Q: The target is inositol-polyphosphate 5-phosphatase from Clupeocephala.

Target sequence: MAGKLTAAQGTGILLVTANVGSLFEDPDNLQKTWLREFYQTVQTHKPHFLAVHCQEVGGKNYEASMSHVDSFVKELLSSDAMKEYNRARVYLDENYKSQEHFTALGSFYFIHDSLKNVHQFDFKAKKFKKVVGKETYSETLEGTPSLEKEKFPQDYFPECKWSRKGFIRTRWALADW

Starting minibinder sequence: DDEDEEDEEFRRLIKAAVKKSKSKGKAKAVAGTLVHKKNGYLTIALLDIDAPKLAFYPMDSNGDLTKIKLS

In silico complex, binder last:
Amino acid sequence: MAGKLTAAQGTGILLVTANVGSLFEDPDNLQKTWLREFYQTVQTHKPHFLAVHCQEVGGKNYEASMSHVDSFVKELLSSDAMKEYNRARVYLDENYKSQEHFTALGSFYFIHDSLKNVHQFDFKAKKFKKVVGKETYSETLEGTPSLEKEKFPQDYFPECKWSRKGFIRTRWALADW
Amino acid sequence: DDEDEEDEEFRRLIKAAVKKSKSKGKAKAVAGTLVHKKNGYLTIALLDIDAPKLAFYPMDSNGDLTKIKLS
Repeated sequence: MAGKLTAAQGTGILLVTANVGSLFEDPDNLQKTWLREFYQTVQTHKPHFLAVHCQEVGGKNYEASMSHVDSFVKELLSSDAMKEYNRARVYLDENYKSQEHFTALGSFYFIHDSLKNVHQFDFKAKKFKKVVGKETYSETLEGTPSLEKEKFPQDYFPECKWSRKGFIRTRWALADW
Repeated sequence: DDEDEEDEEFRRLIKAAVKKSKSKGKAKAVAGTLVHKKNGYLTIALLDIDAPKLAFYPMDSNGDLTKIKLS
């Protein structure tokens, strides 16, 4: 009864948050279970806008896991479970050689076929641009105008000398929002 | 102008969310995600702070998040 409120009165939004580090350290035992739960929940709730926020993408050794990260992204973008989501944006911080800037954050945004006229803010141009198709942004994410990436000042986490603590933000204009 | 005010407000919300994550108080930020709805726009941040292996948060019309209870 209450599980479909988001579809009845306007745009349904589902946020998913996940520390996926273990999936790249033990893929045979953990990834299949994780994906099953993720796909089942998405198919049950059928959100119009789905945000998937991942921490520790690639696990402890990103360089060793790069091809597995690519496969994970491709799986999410092309899976049968996500076939009703014709627009997507993927942002991956792959800057693993920079202790100062590497966050290991990954974010995925999926837009259901039924939700029309979705726009995403371009922080450089300072205006909204229509979202068309599926696009992946990776490497350092520097200069990518549709998101902002920042590290937290060191004094937010004084206990962590080499803190990866930071954030990636995006801004969206959704129909009926 | 409006963008500058939203940026300043958003950064204040991020600082508060980081503080609440450490204090375990009730918060609008959940497990590494902060959402902010203003002027009809949705700003969503992914924060590199403690998060579970997988959690789902549907958003209501006020922008509030309630975790789906996993068995």

A: All structures and binding outcomes here are predictions from modeled complexes, not measurements.

Q: What happens with alanine in place of Val18, in the binder's first helix?

A: Predicted binding stays about the same. Valine touches the target's Phe152, Tyr156 and Phe157, while the smaller alanine reaches only Phe152, so full coverage of this aromatic patch seems unnecessary. The starting design stays.

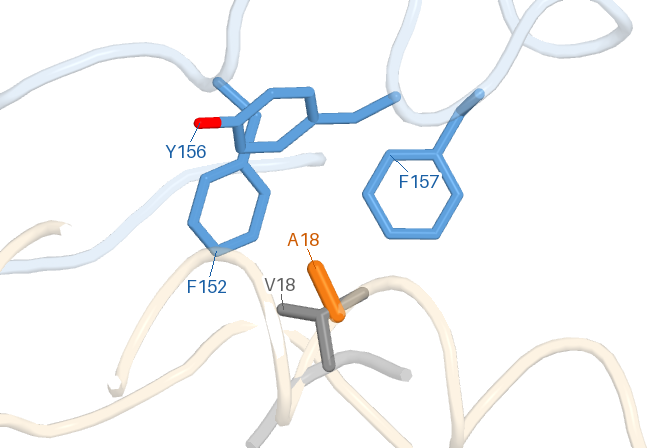
Alanine in place of Val18 near the target's Phe152, Tyr156 and Phe157, with the old side chain gray, the new one orange and target residues blue. The close-ups each come from a single predicted structure, whose polar contacts are dashed; a bond that most other predictions lack is treated as absent in the text.

Q: And serine in place of Lys22, further along that helix?

A: This candidate is neither a better nor a poorer predicted binder, and is set aside. Lysine hydrogen-bonds to the backbone of the target's Tyr156 and lies against Phe157. Serine makes no lasting contact, suggesting those interactions contribute little.

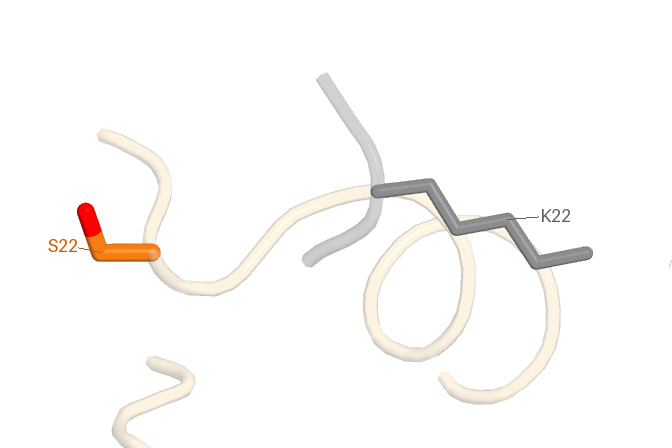
Serine in place of Lys22, with the old binder laid onto the new pose and no target residue close enough to draw.

Q: What about methionine in place of the binder's loop residue Leu54?

A: The prediction is essentially unchanged, so leucine stays. Leucine rests against the target's Trp34 and Glu37, and flexible methionine also reaches Val16, Ala18 and Phe38, without evident benefit.

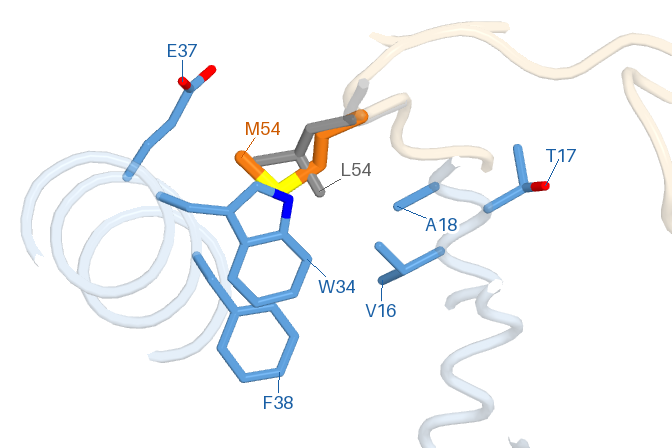
Methionine in place of Leu54, with the target's Val16, Ala18, Trp34, Glu37 and Phe38.

Q: How does serine in place of Asp7, in the first helix, fare?

A: It gives a comparable predicted binder and is not kept. Salt bridges to the target's Arg169 and Arg171 give way to a hydrogen bond with Arg169. The binder's Glu3 gains a salt bridge to the target's Lys126, which may compensate.

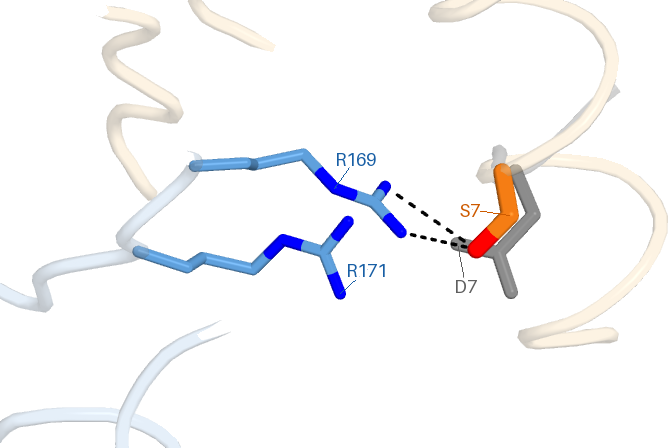
Serine in place of Asp7, with the target's Arg169 and Arg171.

Q: What does histidine in place of Phe56, in the binder's third strand, do?

A: It makes a poorer predicted binder, so phenylalanine stays. Phenylalanine nestles among the target's Leu14, Val16, Glu37, Phe38 and Thr41, whereas histidine retains only Val16 and Thr41. A smaller, more polar ring probably suits this largely hydrophobic site less well.

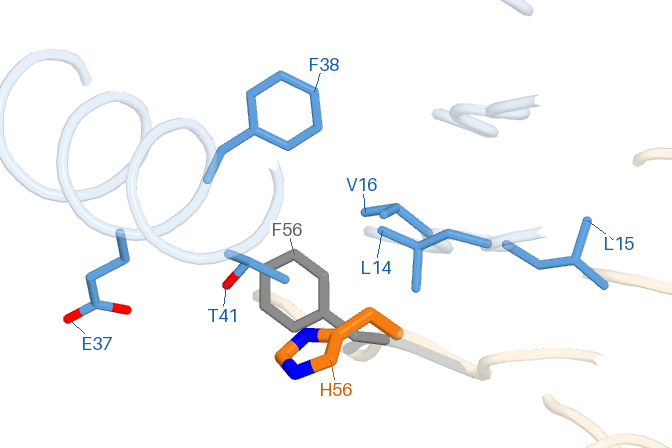
Histidine in place of Phe56, with the target's Leu14, Val16, Glu37, Phe38 and Thr41.

Q: And tyrosine in place of the binder's Leu54?

A: This candidate is a poorer predicted binder and is dropped. Tyrosine keeps the target's Trp34 and gains Ala18 but loses Glu37, while the binder's Lys53 shifts its backbone hydrogen bonding from the target's Trp34 to Asn19. Since methionine is tolerated, the rigid ring may be what fits badly.

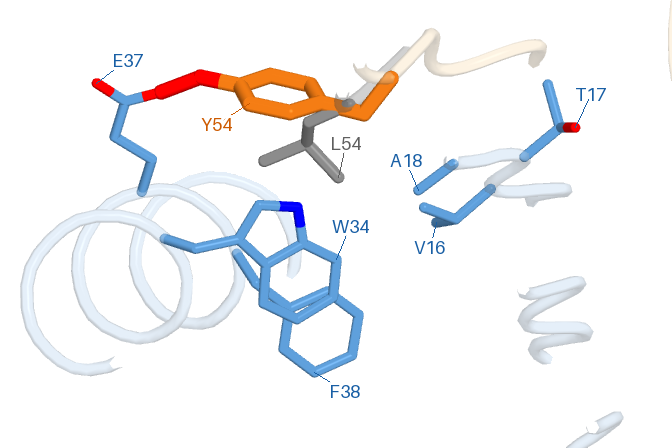
Tyrosine in place of Leu54, with the target's Ala18, Trp34, Glu37 and Phe38.

Q: What comes of aspartate in place of Thr43, in the binder's second strand?

A: Predicted binding holds level, and threonine stays. Its hydrogen bond to the target's Arg171 is replaced by salt bridges to Arg169 and Arg171. The binder's Asp7 already pairs with both, so more negative charge may add little.

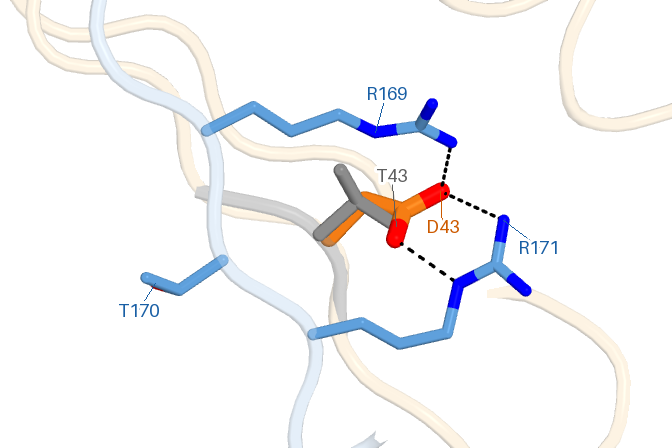
Aspartate in place of Thr43, with the target's Arg169, Thr170 and Arg171.

Q: What about serine in place of Ala51, in a binder loop?

A: The result is a similar predicted binder, not carried forward. Alanine only grazes the target's Thr17, Asn19 and Gln55. Serine's hydroxyl adds a hydrogen bond to Gln55, perhaps worth no more than the bonds to water it replaces.

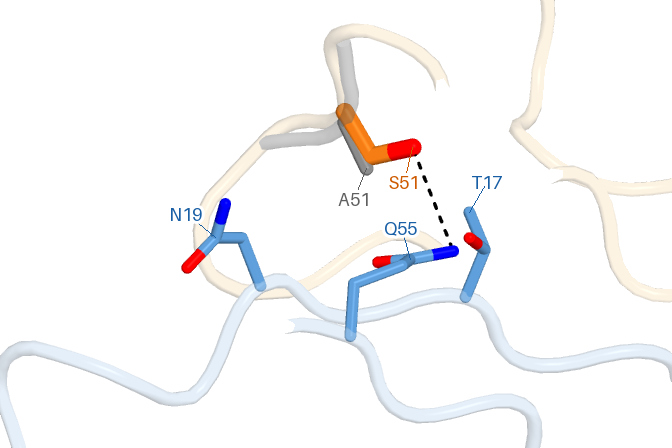
Serine in place of Ala51, with the target's Thr17, Asn19 and Gln55.

Q: And leucine in place of Gly40, in the loop before the binder's second strand?

A: That is a far poorer predicted binder, so glycine stays. Leucine presses against the target's Trp177, which glycine only brushes. The binder's Lys22 loses its hydrogen bond to the target's Tyr156, and binder Phe56 loses touch with target Glu37, but these hardly explain so large a drop. The loop may need a backbone shape that glycine adopts more easily.

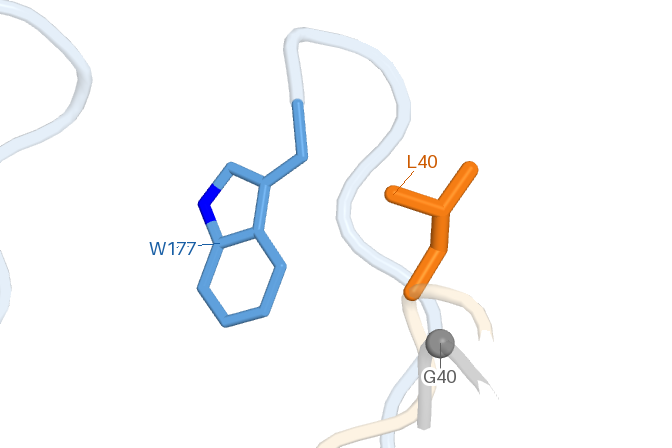
Leucine in place of Gly40, with the target's Trp177.

Q: How does asparagine in place of Leu46, in the binder's second strand, fare?

A: It yields a better predicted binder and becomes the best design so far. Leucine sits against the target's His53, Gln55, Leu105 and Ser107. Asparagine still touches His53 and Leu105 and keeps the backbone pairing with Ile168, but also hydrogen-bonds to Gln55, Ser107 and the backbones of Cys54 and Gly106. Its amide, both donor and acceptor, appears to satisfy polar groups that leucine can only cover.

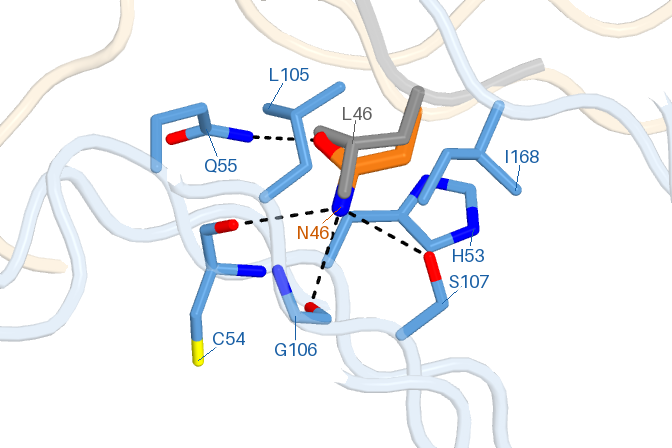
Asparagine in place of Leu46, with the target's His53, Cys54, Gln55, Leu105, Gly106, Ser107 and Ile168.

Q: On that design, what does asparagine in place of the loop residue Asp48 do?

A: Predicted binding is much the same, so aspartate remains. Aspartate touches the target's Gln55 and sits near the like-charged Glu56. Asparagine removes that repulsion, meets Leu105 and Lys165, and hydrogen-bonds to the backbones of Thr103 and Arg164, all without evident gain. Both pair with the Gly166 backbone.

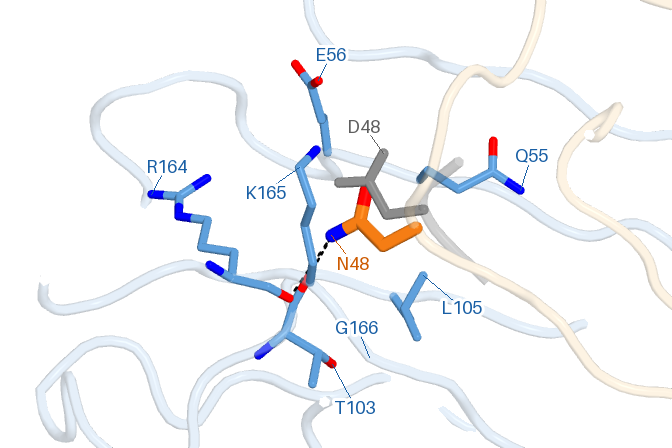
Asparagine in place of Asp48, with the target's Gln55, Glu56, Thr103, Leu105, Arg164, Lys165 and Gly166.

Q: What about lysine in place of Tyr41, at the start of the binder's second strand?

A: This candidate is a better predicted binder and, carrying Asn46 too, is now the best design so far. Both side chains lie against the target's Phe128 and Arg171, so their own contacts do not explain it. Shifts elsewhere may contribute: the binder's Glu3 leaves the target's Lys126 for a salt bridge with Arg171, and binder Gly32 gains a backbone hydrogen bond to target Thr17.

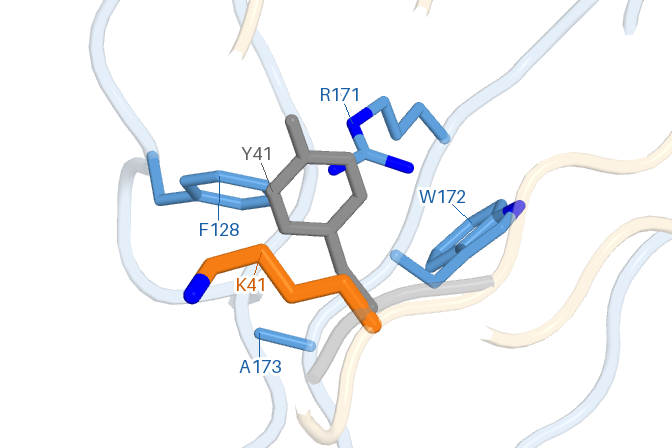
Lysine in place of Tyr41, with the target's Phe128, Arg171, Trp172 and Ala173.

Q: And proline in place of Ser61, in a binder loop?

A: It is an equivalent predicted binder and is not adopted. Neither residue has a persistent contact with the target, and the loop apparently tolerates proline's rigidity.

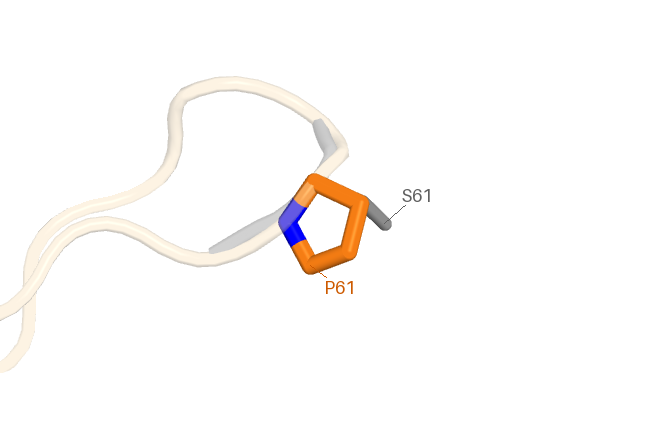
Proline in place of Ser61, with no target residue close enough to draw.

Q: What happens with leucine in place of the binder's Asn46?

A: A poorer predicted binder results, so asparagine stays. Leucine touches the target's His53, Gln55 and Leu105 but cannot make the hydrogen bonds to Cys54, Gln55, Gly106 and Ser107. The binder's Gly32 also loses its bonds to the target's Thr17 and Gln55. The preference for asparagine thus holds with Lys41 present.

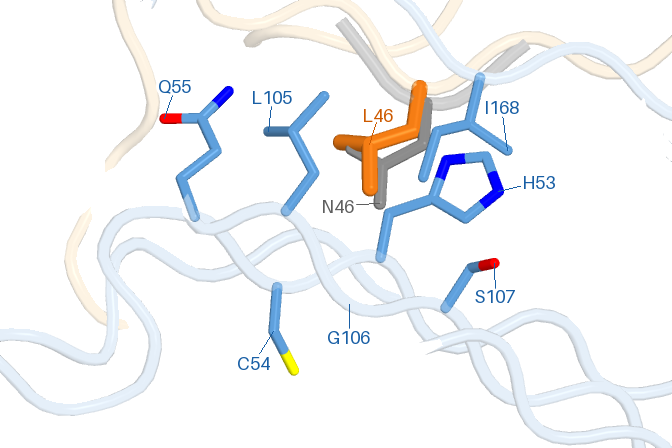
Leucine in place of Asn46, with the target's His53, Cys54, Gln55, Leu105, Gly106 and Ser107.

Q: And leucine in place of the binder's Asp48?

A: The prediction hardly moves, and aspartate stays. Leucine lies against the target's Gln55 and Glu56, removing the charge repulsion but losing the Lys165 contact and the backbone bond to Gly166. With acid, amide and hydrocarbon faring alike, this position seems permissive.

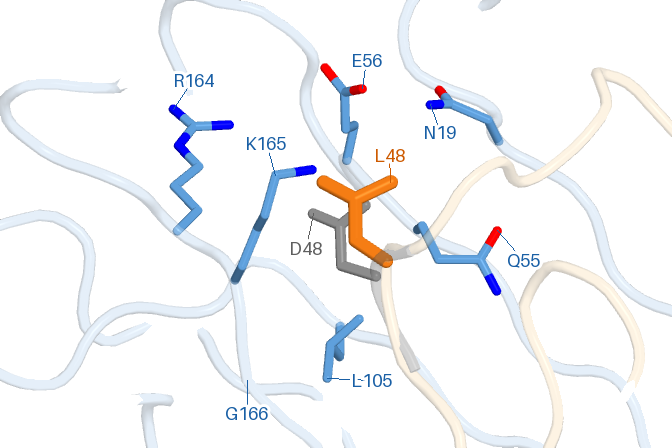
Leucine in place of Asp48, with the target's Gln55, Glu56, Lys165 and Gly166.

Q: What about isoleucine in place of Met59, in the binder's third strand?

A: As a predicted binder it is on a par with the best design so far, and is not kept. Both residues touch the target's Ile13 and pair with its backbone. Isoleucine trades Trp177 for Leu15, apparently an even hydrophobic exchange.

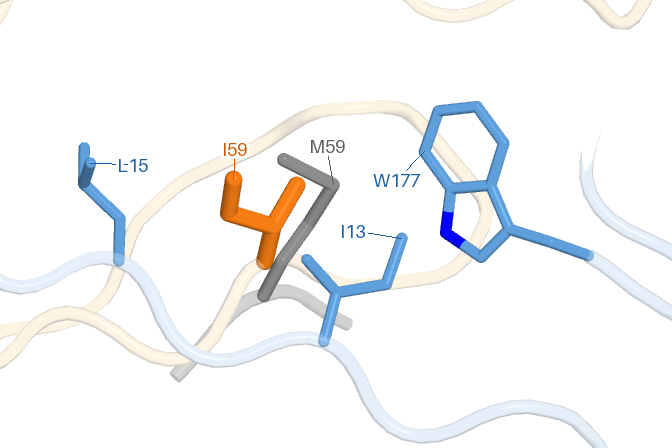
Isoleucine in place of Met59, with the target's Ile13, Leu15 and Trp177.

Q: Which design is best overall?

A: The one with two mutations, asparagine in place of Leu46 and lysine in place of Tyr41. It is a better predicted binder than the start, and its interface is modeled with confidence.

Final sequence: DDEDEEDEEFRRLIKAAVKKSKSKGKAKAVAGTLVHKKNGKLTIANLDIDAPKLAFYPMDSNGDLTKIKLS

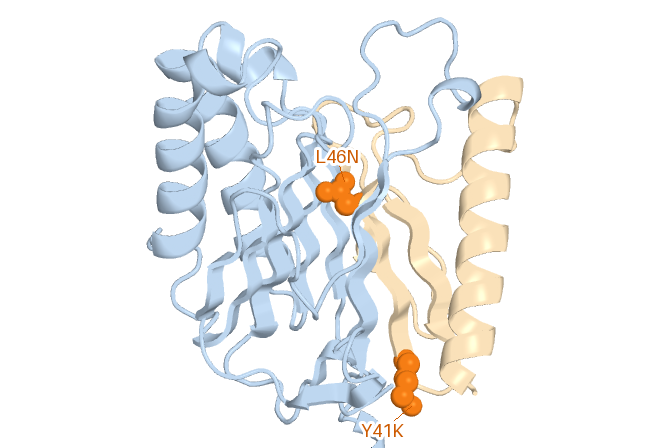
The whole final complex, with the target pale blue, the binder pale orange and the side chains that differ from the start as orange spheres.

Q: What does this target want from a binder?

A: The modeled interface rests on backbone pairing: binder residues 42, 44 and 46 with the target's Trp172, Thr170 and Ile168, and binder residues 55, 57 and 59 with its Thr17, Leu15 and Ile13. The binder's first helix adds acidic side chains facing the target's Arg169 and Arg171, and hydrophobic ones against Phe152 and Phe167.

On the binder, the predictions favor asparagine at 46 for the polar pocket around the target's Gln55 and Ser107, phenylalanine at 56 for the hydrophobic site by its Val16 and Phe38, and leucine or methionine at 54 beside its Trp34. They also favor glycine at 40 and, for unclear reasons, lysine over tyrosine at 41. Positions 7, 18, 22, 43, 48, 51, 59 and 61 tolerate the individual mutations tried, and extra contacts alone bring no assured gain. The predictions argue against leucine at 46, tyrosine at 54, histidine at 56 and, most strongly, leucine at 40.